# Minibinder substitutions against a Kangiellaceae metal-binding protein

The target is a metal-binding protein from Kangiellaceae.

Target sequence: MCQCPELAEILLGDDEIISSSPQHPLRGFDEVDWNPSQWACLNQCPECGQLWHIDIAKGNQIGICVKVVDQAAWQKLDTTYARVDLMVQKHGGLTFETCKWRQCNKNCVKGLAFCPEHAYFEMDIKA

Starting binder sequence: LSLYIRRRADRAAREIHKYMPGKSVEELVENVLDPGNEVFLAELHKVPLKIRREVPRTQELVENQ

This is the structural model for those sequences.
Amino acid sequence: MCQCPELAEILLGDDEIISSSPQHPLRGFDEVDWNPSQWACLNQCPECGQLWHIDIAKGNQIGICVKVVDQAAWQKLDTTYARVDLMVQKHGGLTFETCKWRQCNKNCVKGLAFCPEHAYFEMDIKA
Amino acid sequence: LSLYIRRRADRAAREIHKYMPGKSVEELVENVLDPGNEVFLAELHKVPLKIRREVPRTQELVENQ
Repeated sequence: MCQCPELAEILLGDDEIISSSPQHPLRGFDEVDWNPSQWACLNQCPECGQLWHIDIAKGNQIGICVKVVDQAAWQKLDTTYARVDLMVQKHGGLTFETCKWRQCNKNCVKGLAFCPEHAYFEMDIKA
Repeated sequence: LSLYIRRRADRAAREIHKYMPGKSVEELVENVLDPGNEVFLAELHKVPLKIRREVPRTQELVENQ
């Protein structure tokens, strides 16, 4: 019995972590598609058929795995904000302090002087 | 391009050649170093993932000229 129904929609990890971890819940899935634009593959659980977008390992960037409902649209999946959310989560969430970026009124990421978007996109804080 | 990137491209091309023997190693090196070759990038589906990881990404090619 697979673990797919019990797993979150978005998981930390990439193809390298999956392949190097014998007990990883996504281990042994079948590759059914390839997205060279995002450097990602689409894998399918052989037990329940759940589709997963799997990042291919890339340097120091946080990789993700994402449940996919519609294979026909999976290559248009925008994972950018999932990655922003994971960066925020790794820092411990948001505070009530206001982002220091000019004319920004959003809350800061914990430990940072910037909101999630400015931290991620302008200050290049990707993890 | 740096010697590091060229050596990576050569190593990747030699591994890819085992799965695409209809192209020469020299042609594959040119494909690997061409970030706009969408046909070749899509064909990498034929190649095991551990070898695909060795292909330089577009960002690396731009930054390591």

All structures and binding effects described here are predicted by computation, and none has been measured in a laboratory.

Trial 1. With H45S and L49R, the predicted association of the binder with the target improves greatly. In binder helix 4, L49 lies against the target's D15 and I56. R49 keeps both contacts, reaches the target's E31 and C41, and forms salt bridges with D15 and E31. In helix 3, the smaller S45 still touches the target's W34 but gives up D33, while binder R52 gains a backbone hydrogen bond to the target's W39. A positive charge between two acidic residues is a plausible source of the gain, though this trial cannot separate the substitutions. Both are carried forward.

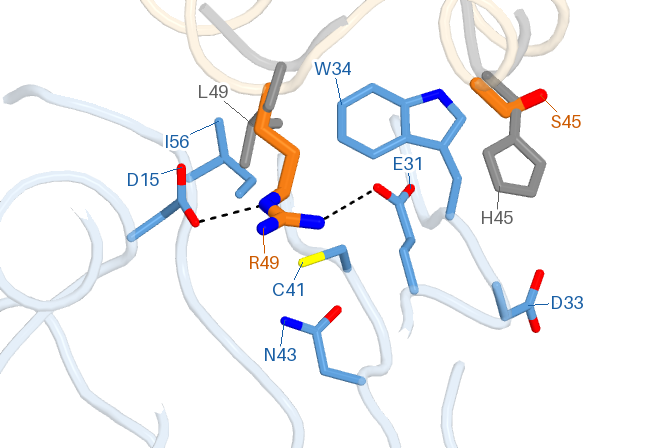
L49R and H45S near target D15, E31, D33, W34 and I56, with old side chains in gray, new ones in orange and target residues in blue. The close-ups each come from a single predicted structure, whose polar contacts are dashed; only those that persist from model to model count as bonds in the text.

Trial 2. Following L41I and R57H, the binder is expected to bind less tightly than the running best. I41 in helix 3 keeps the leucine's backbone hydrogen bond to target W34 and its packing with P36 and W39. H57 in helix 4 touches target W39 and A57, as the arginine does. Binder R53 gains contacts with target D15 and S19, while binder R52 loses its backbone hydrogen bond to W39. These mixed changes do not clearly explain the decline, and neither substitution is kept.

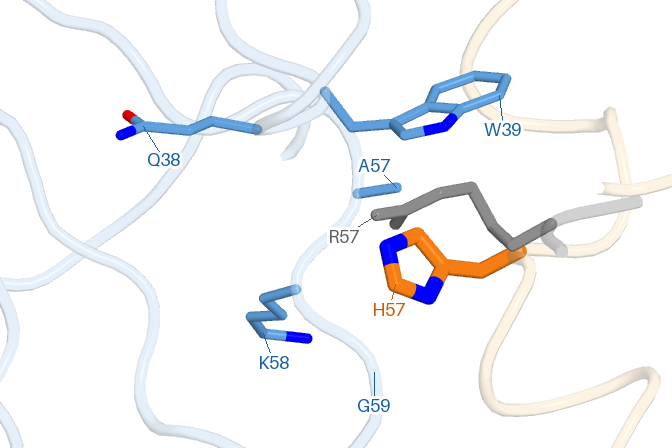
R57H beside target Q38, W39, A57, K58 and G59.

Trial 3. The substitutions are R53K and R57E. Predicted affinity for the target: much worse. In the running best, R53 in helix 4 forms a salt bridge with target D15 and rests against E16 and I56, and binder R57 meets target W39 and A57. The variant cannot be placed reliably on the target, so its contacts are unknown. Making this helix less positive may suit the acidic target patch poorly, but either substitution could be responsible. Both are dropped.

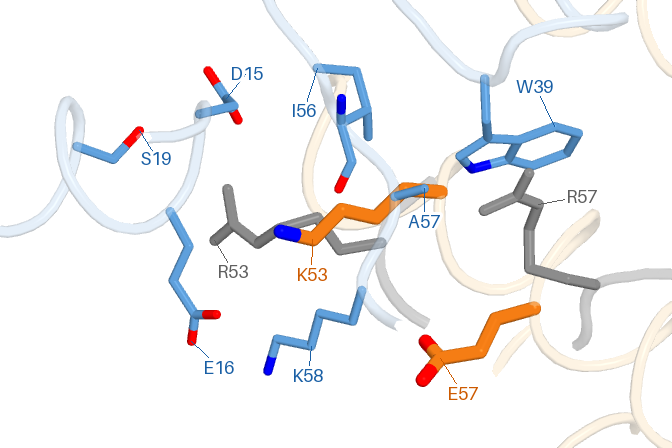
R53K and R57E laid onto the earlier design's pose, near target D15, E16, W39, I56 and A57.

Trial 4. For L44H and R57F, the model expects binding to fall sharply. L44 in binder helix 3 sits against the target's W34 and W39, and R57 against its W39 and A57. No dependable bound structure emerges for the variant. Histidine puts a more polar group beside the tryptophans, and phenylalanine removes a positive charge, so there are two possible causes. The running best is unchanged.

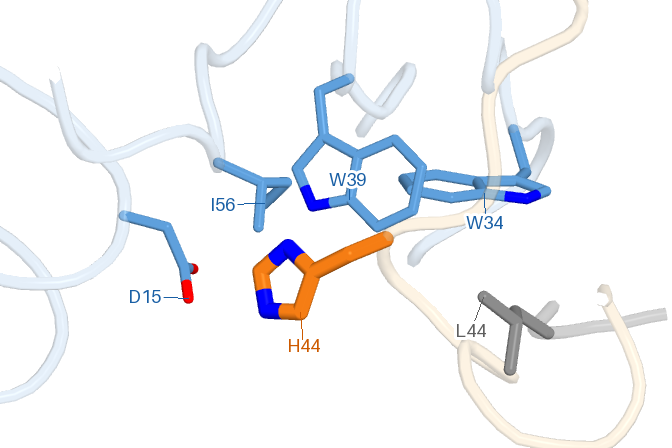
L44H laid onto the earlier design's pose, with target D15, W34, W39 and I56.

Trial 5. With P56A, the modelled complex seems more tightly bound. P56 in binder helix 4 makes no consistent contact with the target, whereas A56 rests on the target's W39. Proline lacks the backbone NH that a helix uses for hydrogen bonding, so alanine may steady the helix as well as fit against the ring. The gain comes even though binder L41 loses target P36, R52 loses its backbone hydrogen bond to W39, and R57 no longer touches W39. A56 joins the running best.

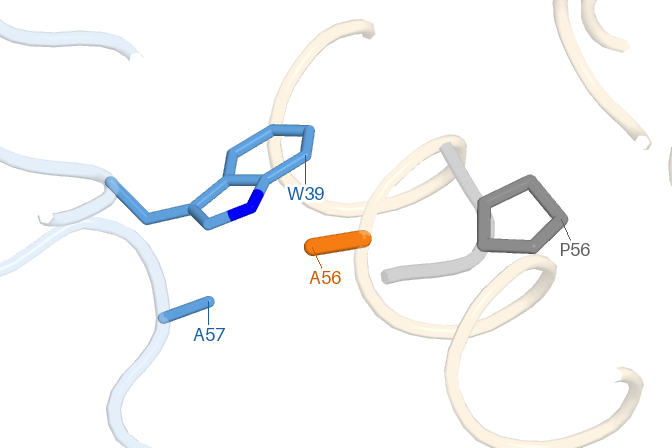
P56A beside target W39 and A57.

Trial 6. Status of R52A: predicted affinity greatly diminished versus the running best. R52 in binder helix 4 pairs its charge with the target's E31 and lies against W34. Alanine has neither the charge nor the reach, and the variant has no trustworthy placement on the target. The likely cost is the loss of one or both of these interactions. R52 stays.

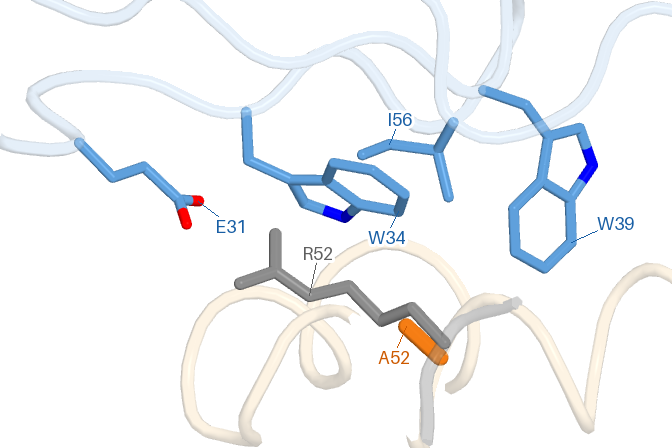
R52A laid onto the earlier design's pose, with target E31, W34, W39 and I56.

Trial 7. With R52F, the computed association deteriorates severely. Phenylalanine could in principle pack with the target's W34, as the arginine does, but it cannot form the salt bridge to E31. The bound arrangement is again uncertain. Bulk alone appears unable to replace the arginine, and the substitution is set aside.

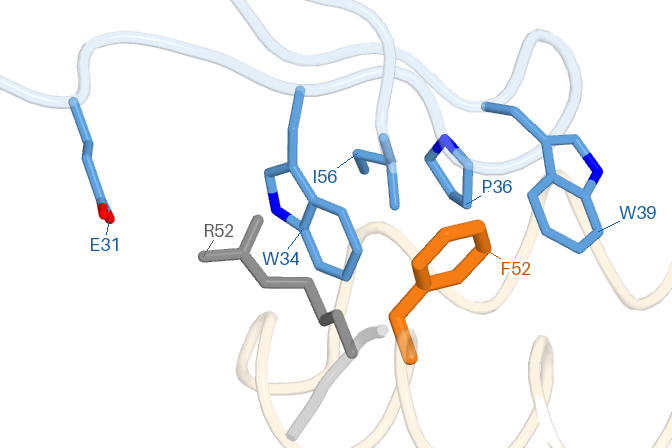
R52F among target E31, W34, P36, W39 and I56.

Trial 8. Following L44A, the binder is predicted to bind less tightly. The leucine spans the target's W34 and W39, while the alanine only grazes W34. The shorter side chain probably leaves the nonpolar faces of the tryptophans less well covered. The running best keeps L44.

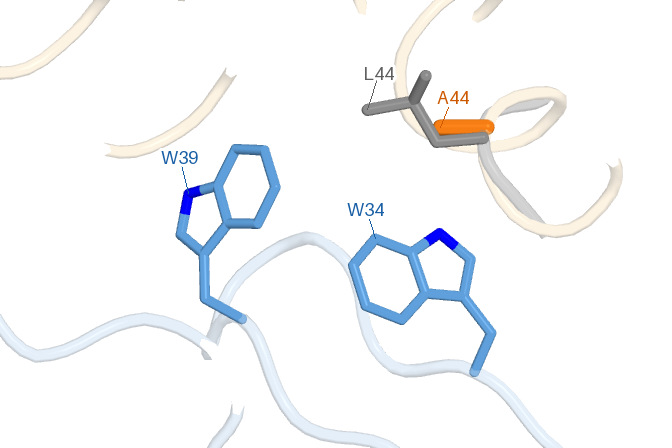
L44A beside target W34 and W39.

Trial 9. The substitutions are A56F and E60F. Predicted affinity for the target: much worse. Both positions lie in binder helix 4, where A56 sits on the target's W39 and E60 only brushes its G59. The prediction does not settle on a binding mode for the variant. A phenyl ring may be too large for the space beside W39, although the change at position 60 could also contribute. Neither is carried forward.

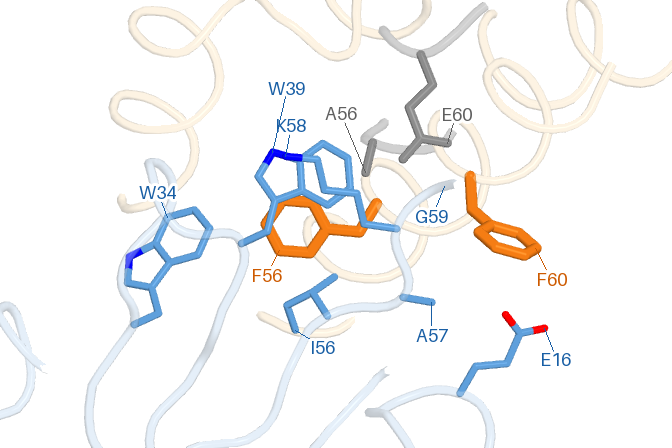
A56F and E60F near target W39, I56, A57, K58 and G59.

Trial 10. For L41F and S45Y, the model expects binding to hold at about the same level. F41 retains the backbone hydrogen bond to the target's W34 and the packing with W39, and Y45 touches W34 as the serine does. These helix 3 positions seem to have room for aromatic rings, but the rings find no new partners. The running best keeps L41 and S45.

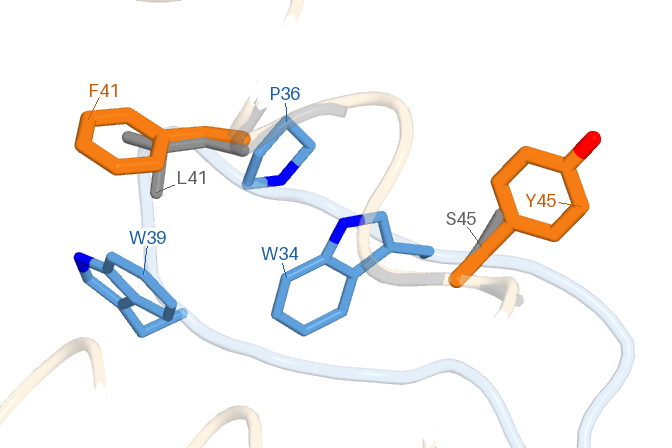
L41F and S45Y beside target W34, P36 and W39.

Trial 11. With L41I, the modelled complex seems about as tightly bound as the running best. I41 preserves the leucine's contacts with target W34 and W39. Both I41 and binder A42 now touch target P36, while binder L44 loses W34, and these changes may offset each other. The result points to R57H as the likelier cause of the decline in trial 2, though that design still has P56. L41I is not adopted.

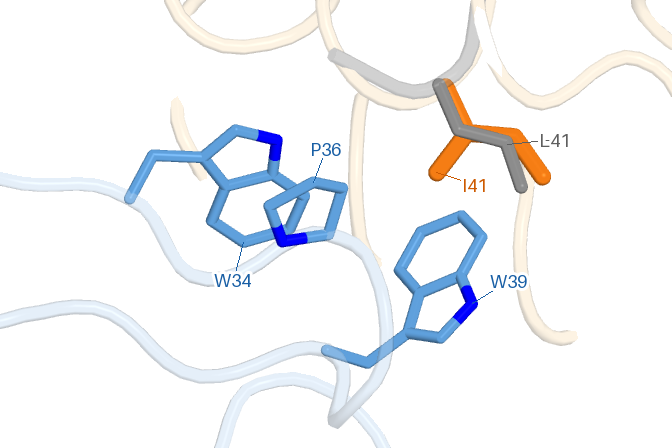
L41I beside target W34, P36 and W39.

Trial 12. Status of Q59H: predicted affinity improved over the running best. At this position in binder helix 4, glutamine and histidine both make only glancing contact with the target's W39. The contacts therefore do not explain the gain. H59 is carried forward.

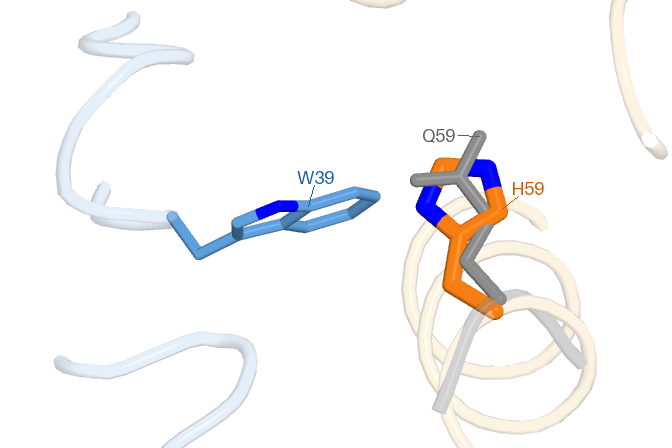
Q59H near target W39.

Trial 13. With R52V, the predicted association deteriorates greatly. V52 lies against the target's W34, W39 and I56, but the salt bridge from this position to E31 is gone. Binder R49 also loses its packing and salt bridge with target D15. New contacts from binder R53 to target D15 and A57, and from binder A56 to target K58, do not compensate. Charge pairing appears to matter more here than added nonpolar contact, and R52 stays.

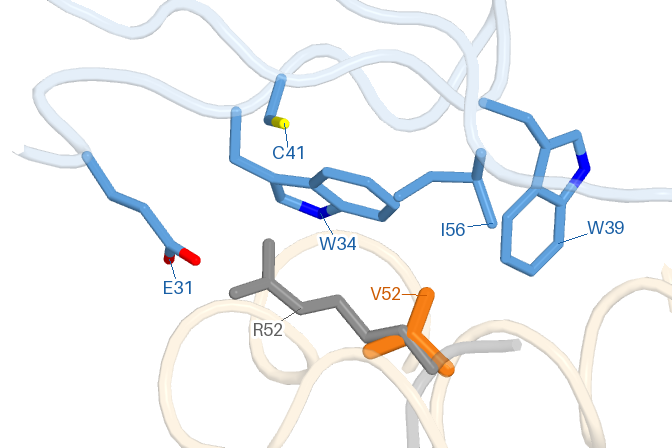
R52V among target E31, W34, W39, C41 and I56.

Trial 14. Following R49L, the binder is expected to bind far less tightly. R49 forms salt bridges with the target's D15 and E31 and touches I56, whereas the restored leucine meets only C41. Binder R53 again picks up packing with target D15 and A57, and binder A56 with target K58. This reversal isolates position 49 and supports the view that the arginine, probably through its salt bridges, supplies much of the gain in trial 1. R49 is retained.

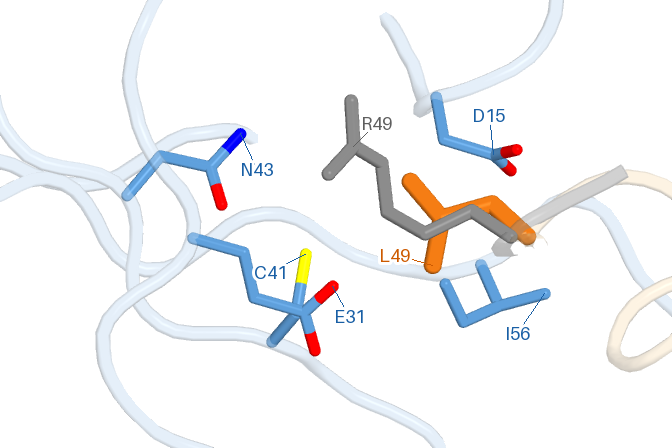
R49L among target D15, E31, C41, N43 and I56.

Trial 15. The substitution is L44R. Computed affinity for the target: much worse. The leucine covers the target's W34 and W39, and no reliable complex is predicted with arginine in its place. Together with the alanine and histidine variants, this suggests that position 44 needs a nonpolar side chain of about leucine's size. The running best keeps L44.

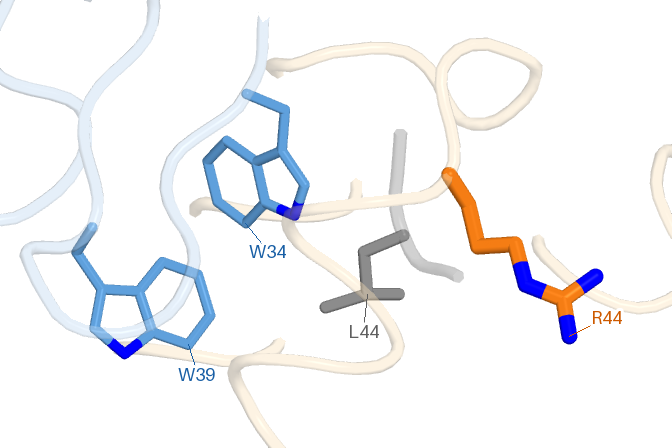
L44R laid onto the earlier design's pose, with target W34 and W39.

Trial 16. For A56M, the model expects binding to fall steeply. Alanine fits against the target's W39, while the methionine variant's position on the target is too uncertain to assign contacts. Methionine is also nonpolar and comfortable in a helix, so its size is the likely problem, in line with the phenylalanine variant in trial 9. A56 stays.

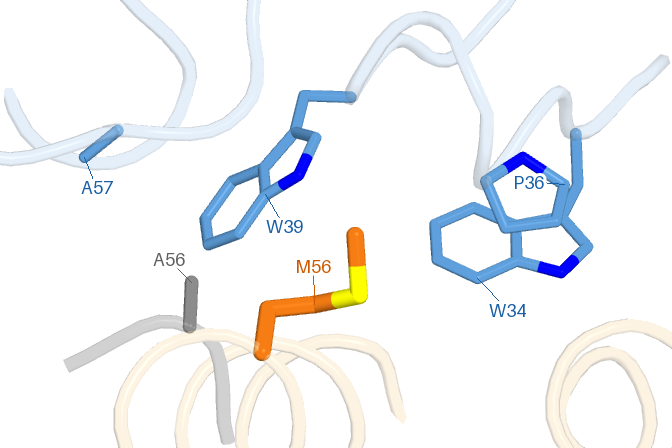
A56M near target W34, P36, W39 and A57.

Trial 17. With R52I, the modelled complex seems far more loosely bound. Like valine, isoleucine contacts the target's W34, W39 and I56 but cannot pair with E31. Binder R49 loses target D15 and I56 and gains a hydrogen bond to N43, while binder R53 and A56 gain target A57 and K58, respectively. Since R49 leaves D15 in both variants, R52 may also help hold that neighboring salt bridge in place. The substitution is dropped.

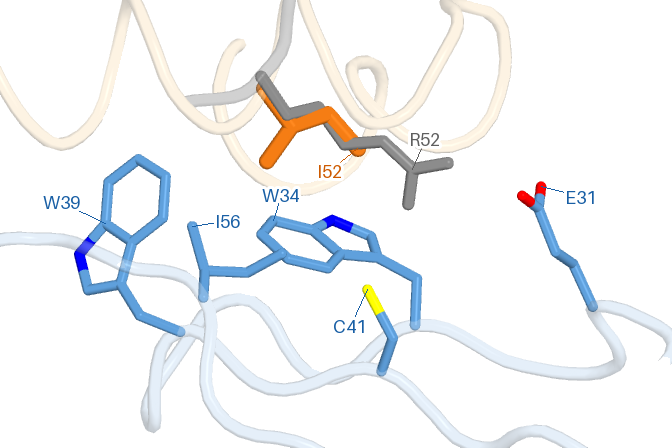
R52I among target E31, W34, W39, C41 and I56.

The best design overall comes from trial 12 and carries H45S, L49R, P56A and Q59H. It is predicted to bind far better than the starting design, and its interface is modelled with confidence.

Final binder sequence: LSLYIRRRADRAAREIHKYMPGKSVEELVENVLDPGNEVFLAELSKVPRKIRREVARTHELVENQ

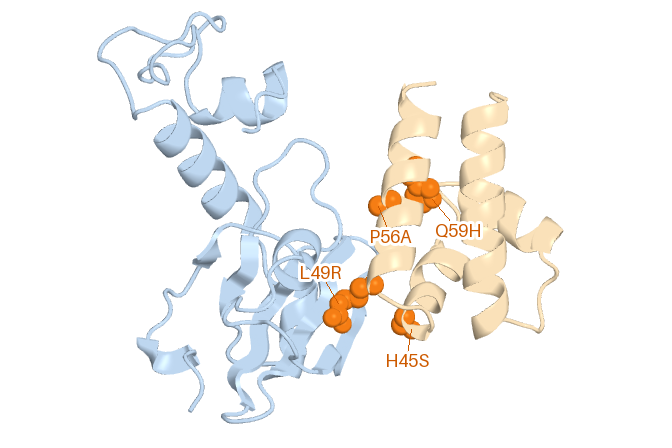
The whole final complex, with the target in pale blue, the binder in pale orange and the side chains that differ from the start as orange spheres.

The predictions favor a binder that meets the target's acidic residues with arginines from helix 4. Binder R49 bridges target D15 and E31, R52 pairs with E31 while lying against W34, and R53 pairs with D15. Every nonpolar replacement tried at 49 or 52 is heavily disfavored, even when it adds packing. The case for R53 and R57 is less direct, because they change only alongside other substitutions, but all of those variants fare worse.

Around the target's W34 and W39, the predictions favor nonpolar side chains of fitting size: leucine at binder position 44, a small alanine at 56, and the untested V55, which also rests on W39. Binder position 41 supplies a backbone hydrogen bond to W34 and accepts isoleucine, or phenylalanine together with tyrosine at 45, without gain. Histidine is preferred to glutamine at 59 for reasons the contacts do not show. The changes to avoid are removing the positive charge at 49 or 52, shortening or charging the side chain at 44, and placing proline or a bulky residue at 56.